A minibinder against a Caulobacter aspartyl protease

The target is an aspartyl protease from Caulobacter, possibly a single domain of it: MRSRVSFLIAFAALPWATLGVAHAGETRCWFENGAVIAPAAIGDMAGDYVVDLSAPRTLLHNTKAQMAGITTEAVTLPVQIAGLKASAVTVTIADLDDRGAGFVTPIAGVIGMDVLAGHSIEIDFSACQVRIDQPWRARRQVVLPVEVIDGLPTIAAAVSDGPTARSGAFAIDTASRAMARLSTREGRVAGKLDVNARHKAPARLRALSIAGVLAENVPATLAEDLPEGVSGTLGTALWARHRLRLSADARTLSIAP

The starting design is a minibinder of 63 residues: MSRRVLRFILALAEYLERVLPDDLDITVTAEPAEPDAEPTDNSLILNDGGRFYRITITIEPRR

The site consists mainly of target strands and the loops that join them. The binder's first helix lies across a patch that includes the target's Ala158, Val159, Ala165, Ala207 and Leu214. Beside the helix, the binder's first strand pairs through its backbone with the target's Pro163, Ala165 and Ser167. Charged target residues border the site, among them Glu147, Glu216, Arg166 and Arg185. All structures and binding outcomes described here are computed rather than measured.

Each candidate carries one substitution and is compared with the incumbent, the best design up to that point. The first changes methionine 1 to glutamine. Met1 rests against the target's loop at Gly162 and Pro163. The candidate ranks far worse, and no reliable bound arrangement emerges. Glutamine has a similar reach but ends in a polar amide, probably a poor cover for a proline ring.

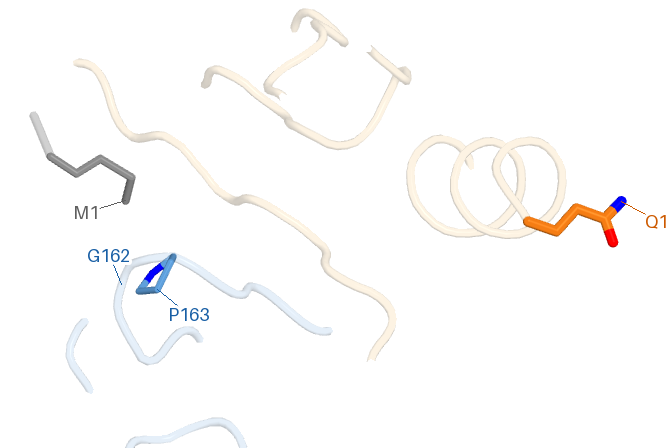
Methionine 1 to glutamine near the target's Gly162 and Pro163, overlaid on the earlier pose, with the old side chain gray, the new one orange and target residues blue. Dashes in these pictures mark polar contacts in a single prediction; the text goes by what most predictions agree on, which may be fewer bonds.

Threonine 27 to tryptophan alters the binder's strand, where Thr27 lies against the target's Arg166 and hydrogen-bonds to it. This ranks far worse, leaving the binder's placement uncertain. An indole can stack on arginine, but here it may be too bulky, and it removes both the hydroxyl and the branched shape that suits a strand.

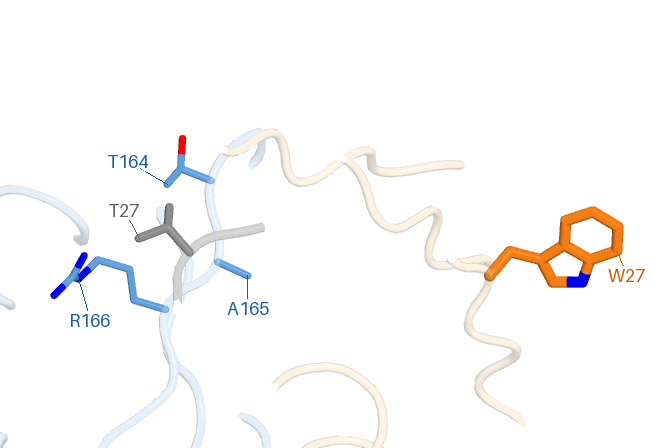
Threonine 27 to tryptophan, overlaid on the earlier pose beside the target's Thr164, Ala165 and Arg166.

Farther along the strand comes alanine 30 to arginine. Ala30 forms a backbone hydrogen bond with the target's Pro163. The result ranks far worse, without a dependable model of the complex. Arginine could make the same backbone bond, so the difficulty presumably lies in accommodating its long, charged side chain.

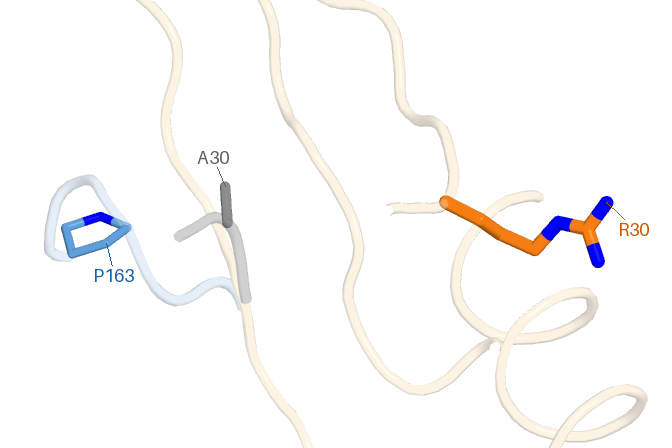
Alanine 30 to arginine, overlaid on the earlier pose near the target's Pro163.

Aspartate 25 forms salt bridges with the target's Arg166 and Arg185. Changing it to glycine gives a candidate that ranks far worse and has no well-defined docking. Glycine removes the complementary charge and makes the strand more flexible, and either effect could be responsible.

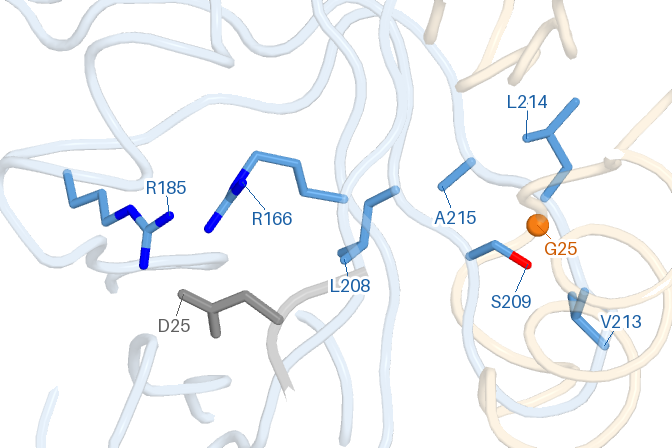
Aspartate 25 to glycine, overlaid on the earlier pose, with target residues including Arg166 and Arg185.

Valine 28 to methionine replaces the residue whose backbone pairs with the target's Ala165. The candidate ranks far worse, and its position on the target is unresolved. Valine's compact, branched side chain favors an extended backbone, so the longer methionine may disturb the strand or its surroundings.

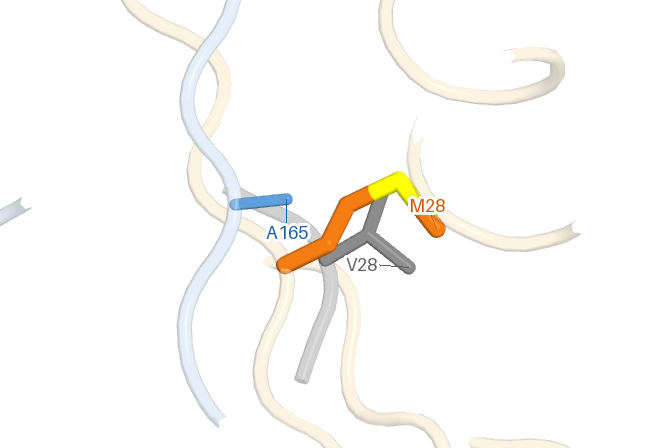
Valine 28 to methionine beside the target's Ala165.

In the helix, leucine 6 becomes phenylalanine. Leu6 sits among the target's Gly162, Arg206, Ala207 and Glu216. Phenylalanine ranks far worse and yields no trustworthy complex. Both residues are hydrophobic, which suggests a problem of shape: a rigid ring may not fit the space that leucine fills.

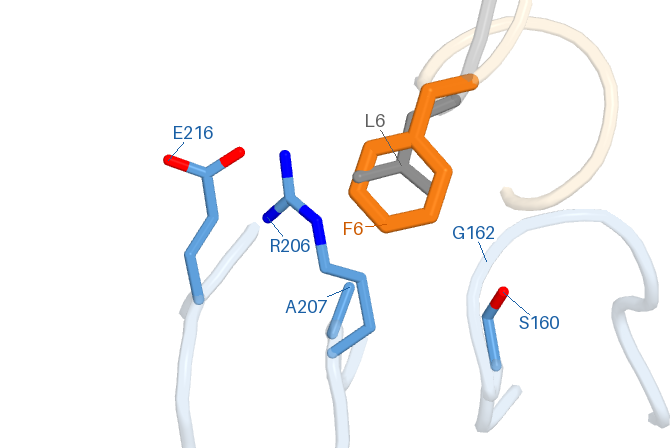
Leucine 6 to phenylalanine among the target's Ser160, Gly162, Arg206, Ala207 and Glu216.

A turn later, isoleucine 9 contacts the target's Pro163 and Ala165, and the substitution is to lysine. It ranks far worse, with no settled binding mode. Neither target residue offers a countercharge, so the likely cost is a charged group on a nonpolar surface.

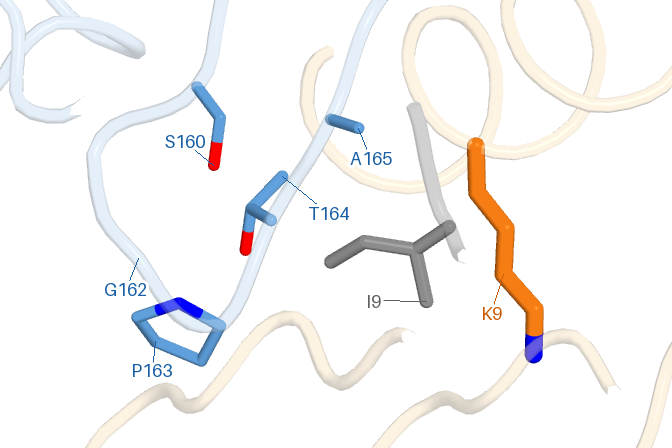
Isoleucine 9 to lysine, overlaid on the earlier pose, with the target's Ser160 and Gly162 through Ala165.

Aspartate 22 to proline changes the loop between the binder's helix and strand. Asp22 touches the target's Glu147, bringing negative charges together. The candidate ranks better and becomes the incumbent. Pro22 still touches Glu147 but is neutral, so relief of repulsion is the probable explanation. Its ring may also stiffen the loop.

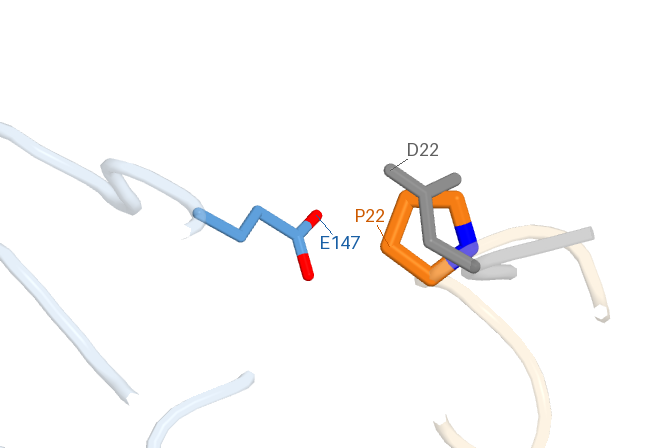
Aspartate 22 to proline beside the target's Glu147.

At the binder's C-terminus, arginine 63 changes to tyrosine. Arg63 only grazes the target's Arg185 and Glu228. Against the new incumbent this ranks far worse, and the complex cannot be modelled with confidence. Such faint contacts do not explain so large an effect.

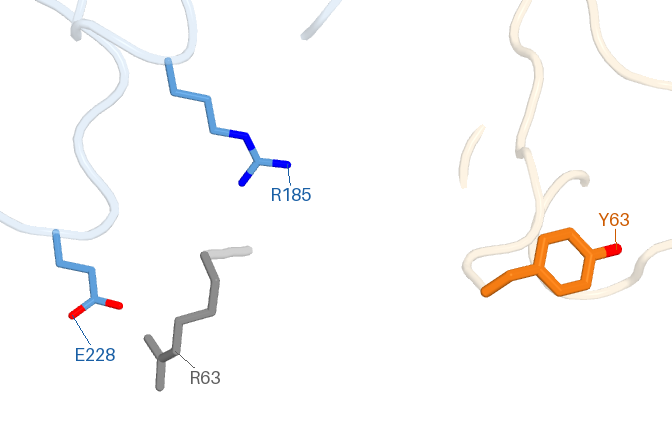
Arginine 63 to tyrosine, overlaid on the earlier pose near the target's Arg185 and Glu228.

Arginine 63 to tryptophan puts a larger ring in the same position, at the fringe of the target's Arg185 and Glu228. It also ranks far worse, with no reliable placement. The two results suggest that this terminus needs its charge or disfavors aromatic bulk, although the mechanism is unclear.

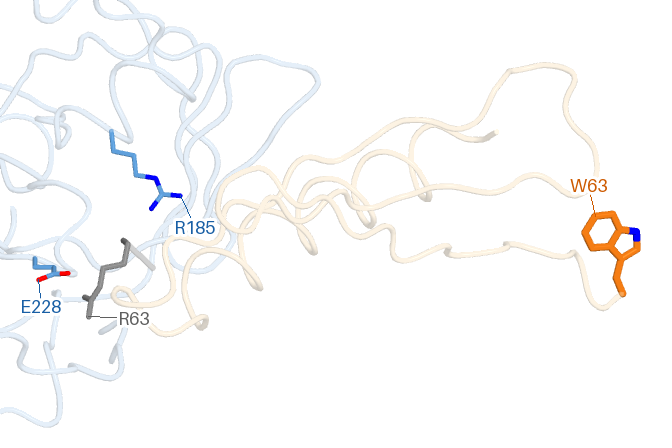
Arginine 63 to tryptophan, overlaid on the earlier pose near the target's Arg185 and Glu228.

Glutamate 17 to histidine returns to the helix. Glu17 lies against the target's Ala156, Ser167 and Gly168, hydrogen-bonds to Ser167, and sits near the like-charged Glu147. Histidine ranks better, so the incumbent now carries both His17 and Pro22. The ring covers the same small residues without the hydrogen bond. Elsewhere, the binder's Arg62 gains a salt bridge with Glu147 while Pro22 eases away from it. Removing another acid from this neighborhood plausibly outweighs the lost bond.

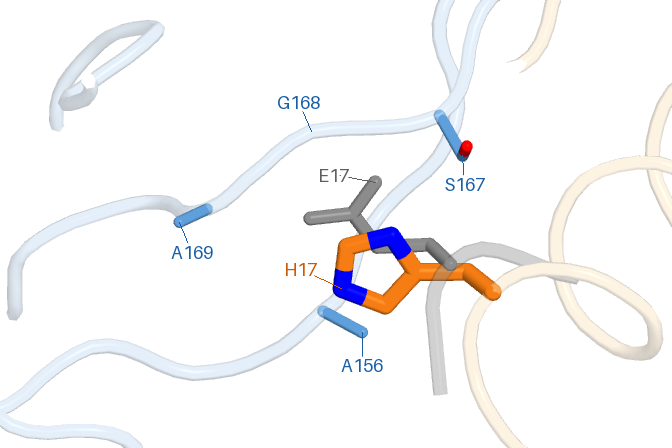
Glutamate 17 to histidine with the target's Ala156, Ser167, Gly168 and Ala169.

Glutamate 31, which has no consistent contact with the target, is changed to serine. The candidate ranks about the same, and the incumbent stays. Ser31 likewise makes no lasting contact, though the binder's Ile9 now reaches the target's Thr164. This strand position appears to lie outside the working interface.

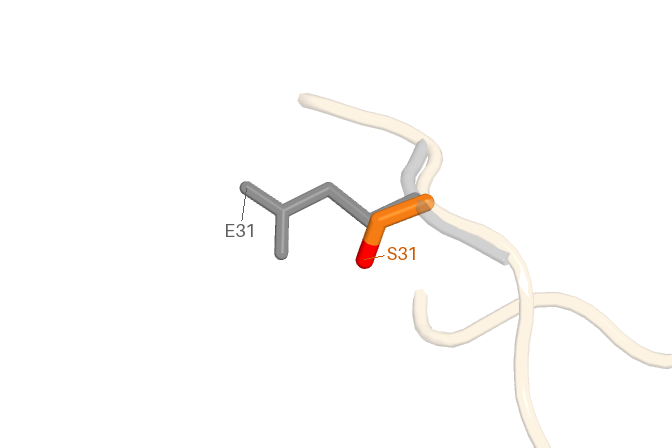
Glutamate 31 to serine, with no target residue close enough to be drawn.

Proline 22 to histidine revisits the loop, where Pro22 now just brushes the target's Glu147. The ranking is essentially unchanged, and proline is kept. His22 contacts and hydrogen-bonds to Glu147, but the binder's Arg62 loses its salt bridge there, so the changes may offset each other. With proline and histidine level, the absence of a negative charge seems to matter most at this position.

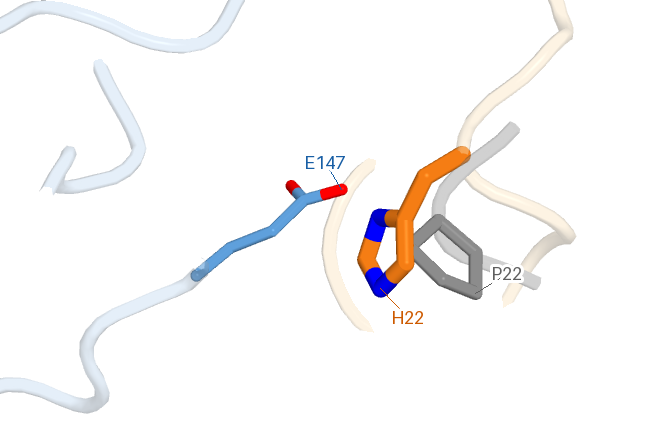
Proline 22 to histidine beside the target's Glu147.

Isoleucine 26 pairs through its backbone with the target's Ser167. Substituting glutamate produces a candidate that ranks worse. Glu26 hydrogen-bonds to both the backbone and side chain of Ser167, but the original backbone pairing is gone, as are the contacts of the binder's Met1 with Pro163 and Glu14 with Ile210. Isoleucine probably supports the strand's geometry better than a flexible acid does.

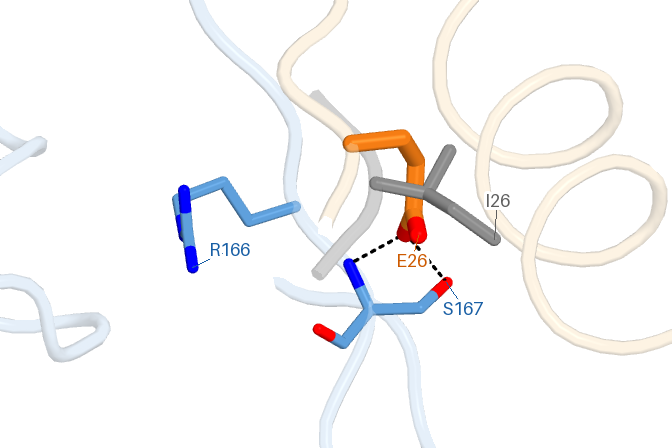
Isoleucine 26 to glutamate with the target's Arg166 and Ser167.

Arginine 62 to asparagine replaces a residue that forms a salt bridge with the target's Glu147 and leans on Gly229. It ranks about level with the incumbent and is not adopted. Asn62 has only glancing contact with the target's Arg185 and Glu228, while the binder's Pro22 settles back against Glu147. The salt bridge thus looks dispensable, which supports reduced repulsion as the source of the gain from His17.

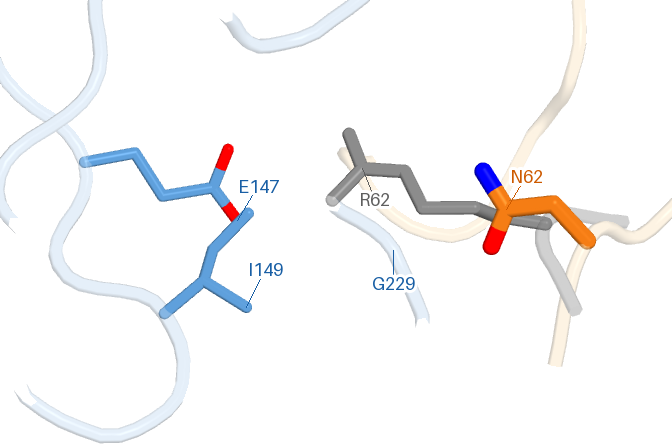
Arginine 62 to asparagine with the target's Glu147, Ile149 and Gly229.

Isoleucine 26 to tyrosine offers an aromatic side chain where the binder's backbone meets the target's Ser167. The candidate ranks worse. The pairing disappears, Tyr26 only skims the target's Ala165 and Arg166, and the binder's Arg62 loses its contacts with Glu147 and Gly229. Since an acid and an aromatic both fall short, the position seems to prefer a branched aliphatic residue.

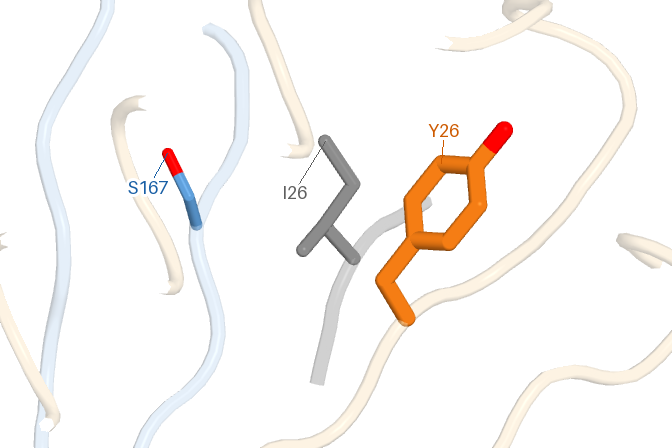
Isoleucine 26 to tyrosine beside the target's Ser167.

Isoleucine 9 to leucine rearranges the side chain lying over the target's Pro163 and Ala165. There is no appreciable change in rank, and isoleucine remains. Leu9 keeps Pro163 but loses Ala165, while the binder's Leu10 gains contact with the target's Leu214. Taken with the lysine result, this suggests that nonpolar character matters more here than exact branching.

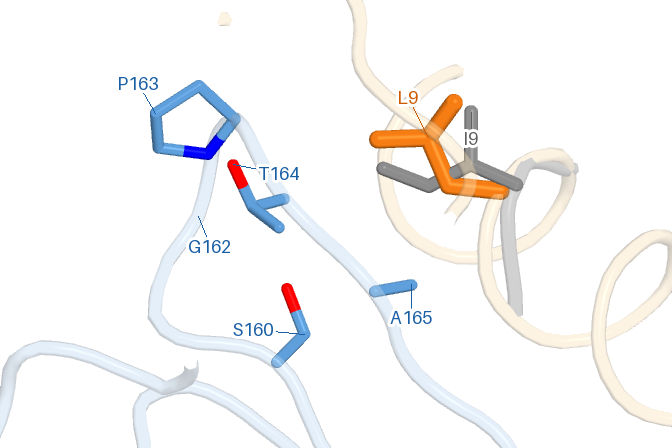
Isoleucine 9 to leucine with the target's Ser160 and Gly162 through Ala165.

Glutamate 14 to alanine shortens a helix residue that touches the target's Ser209 and Ile210 and hydrogen-bonds to Ser209 and the backbone of Ala211 and Gly212. The candidate ranks about the same, leaving the incumbent in place. Ala14 makes only slight contact with the target's Ser167, and the binder's Ala13 moves against Ala165 and Arg166. Glutamate's bonds may do little more than repay the cost of shedding water. The backbone bond from the binder's Ile26 to Ser167 also vanishes, so losing that bond cannot alone explain the results at position 26.

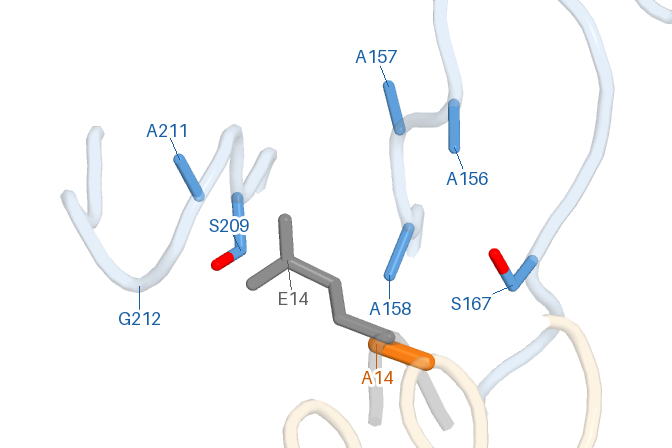
Glutamate 14 to alanine, with target residues including Ser167, Ser209, Ala211 and Gly212.

The best design overall combines aspartate 22 to proline with glutamate 17 to histidine. It ranks far better than the start, and its predicted interface is modelled with confidence: MSRRVLRFILALAEYLHRVLPPDLDITVTAEPAEPDAEPTDNSLILNDGGRFYRITITIEPRR

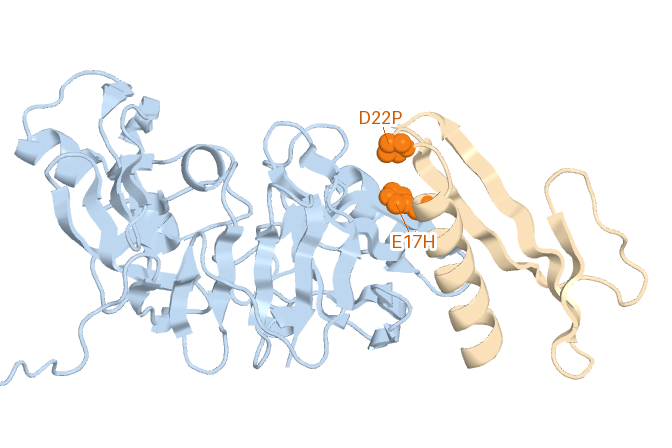
The final complex, with the target pale blue, the binder pale orange and the substituted side chains as orange spheres.

The predictions favor a binder that lays nonpolar helix residues on this target and pairs a strand alongside them. Met1 and Ile9 cover the target's Pro163, where glutamine and lysine respectively are disfavored, though leucine serves at position 9. Position 6 prefers leucine to an aromatic ring. The binder's Leu10 and its Arg3 salt bridge to the target's Glu216 also belong to the interface, but neither is tested.

Along the strand, the predictions favor branched side chains at Ile26, Thr27 and Val28, a small one at Ala30, and an acid at Asp25 facing the target's Arg166. Bulkier replacements are best avoided there, as are glycine at 25, glutamate at 26 and aromatics in place of Arg63. Positions 14, 31 and 62 each tolerate a smaller, neutral residue. The predicted gains come from keeping negative charge away from the target's Glu147, with histidine at binder position 17 and proline or histidine at 22.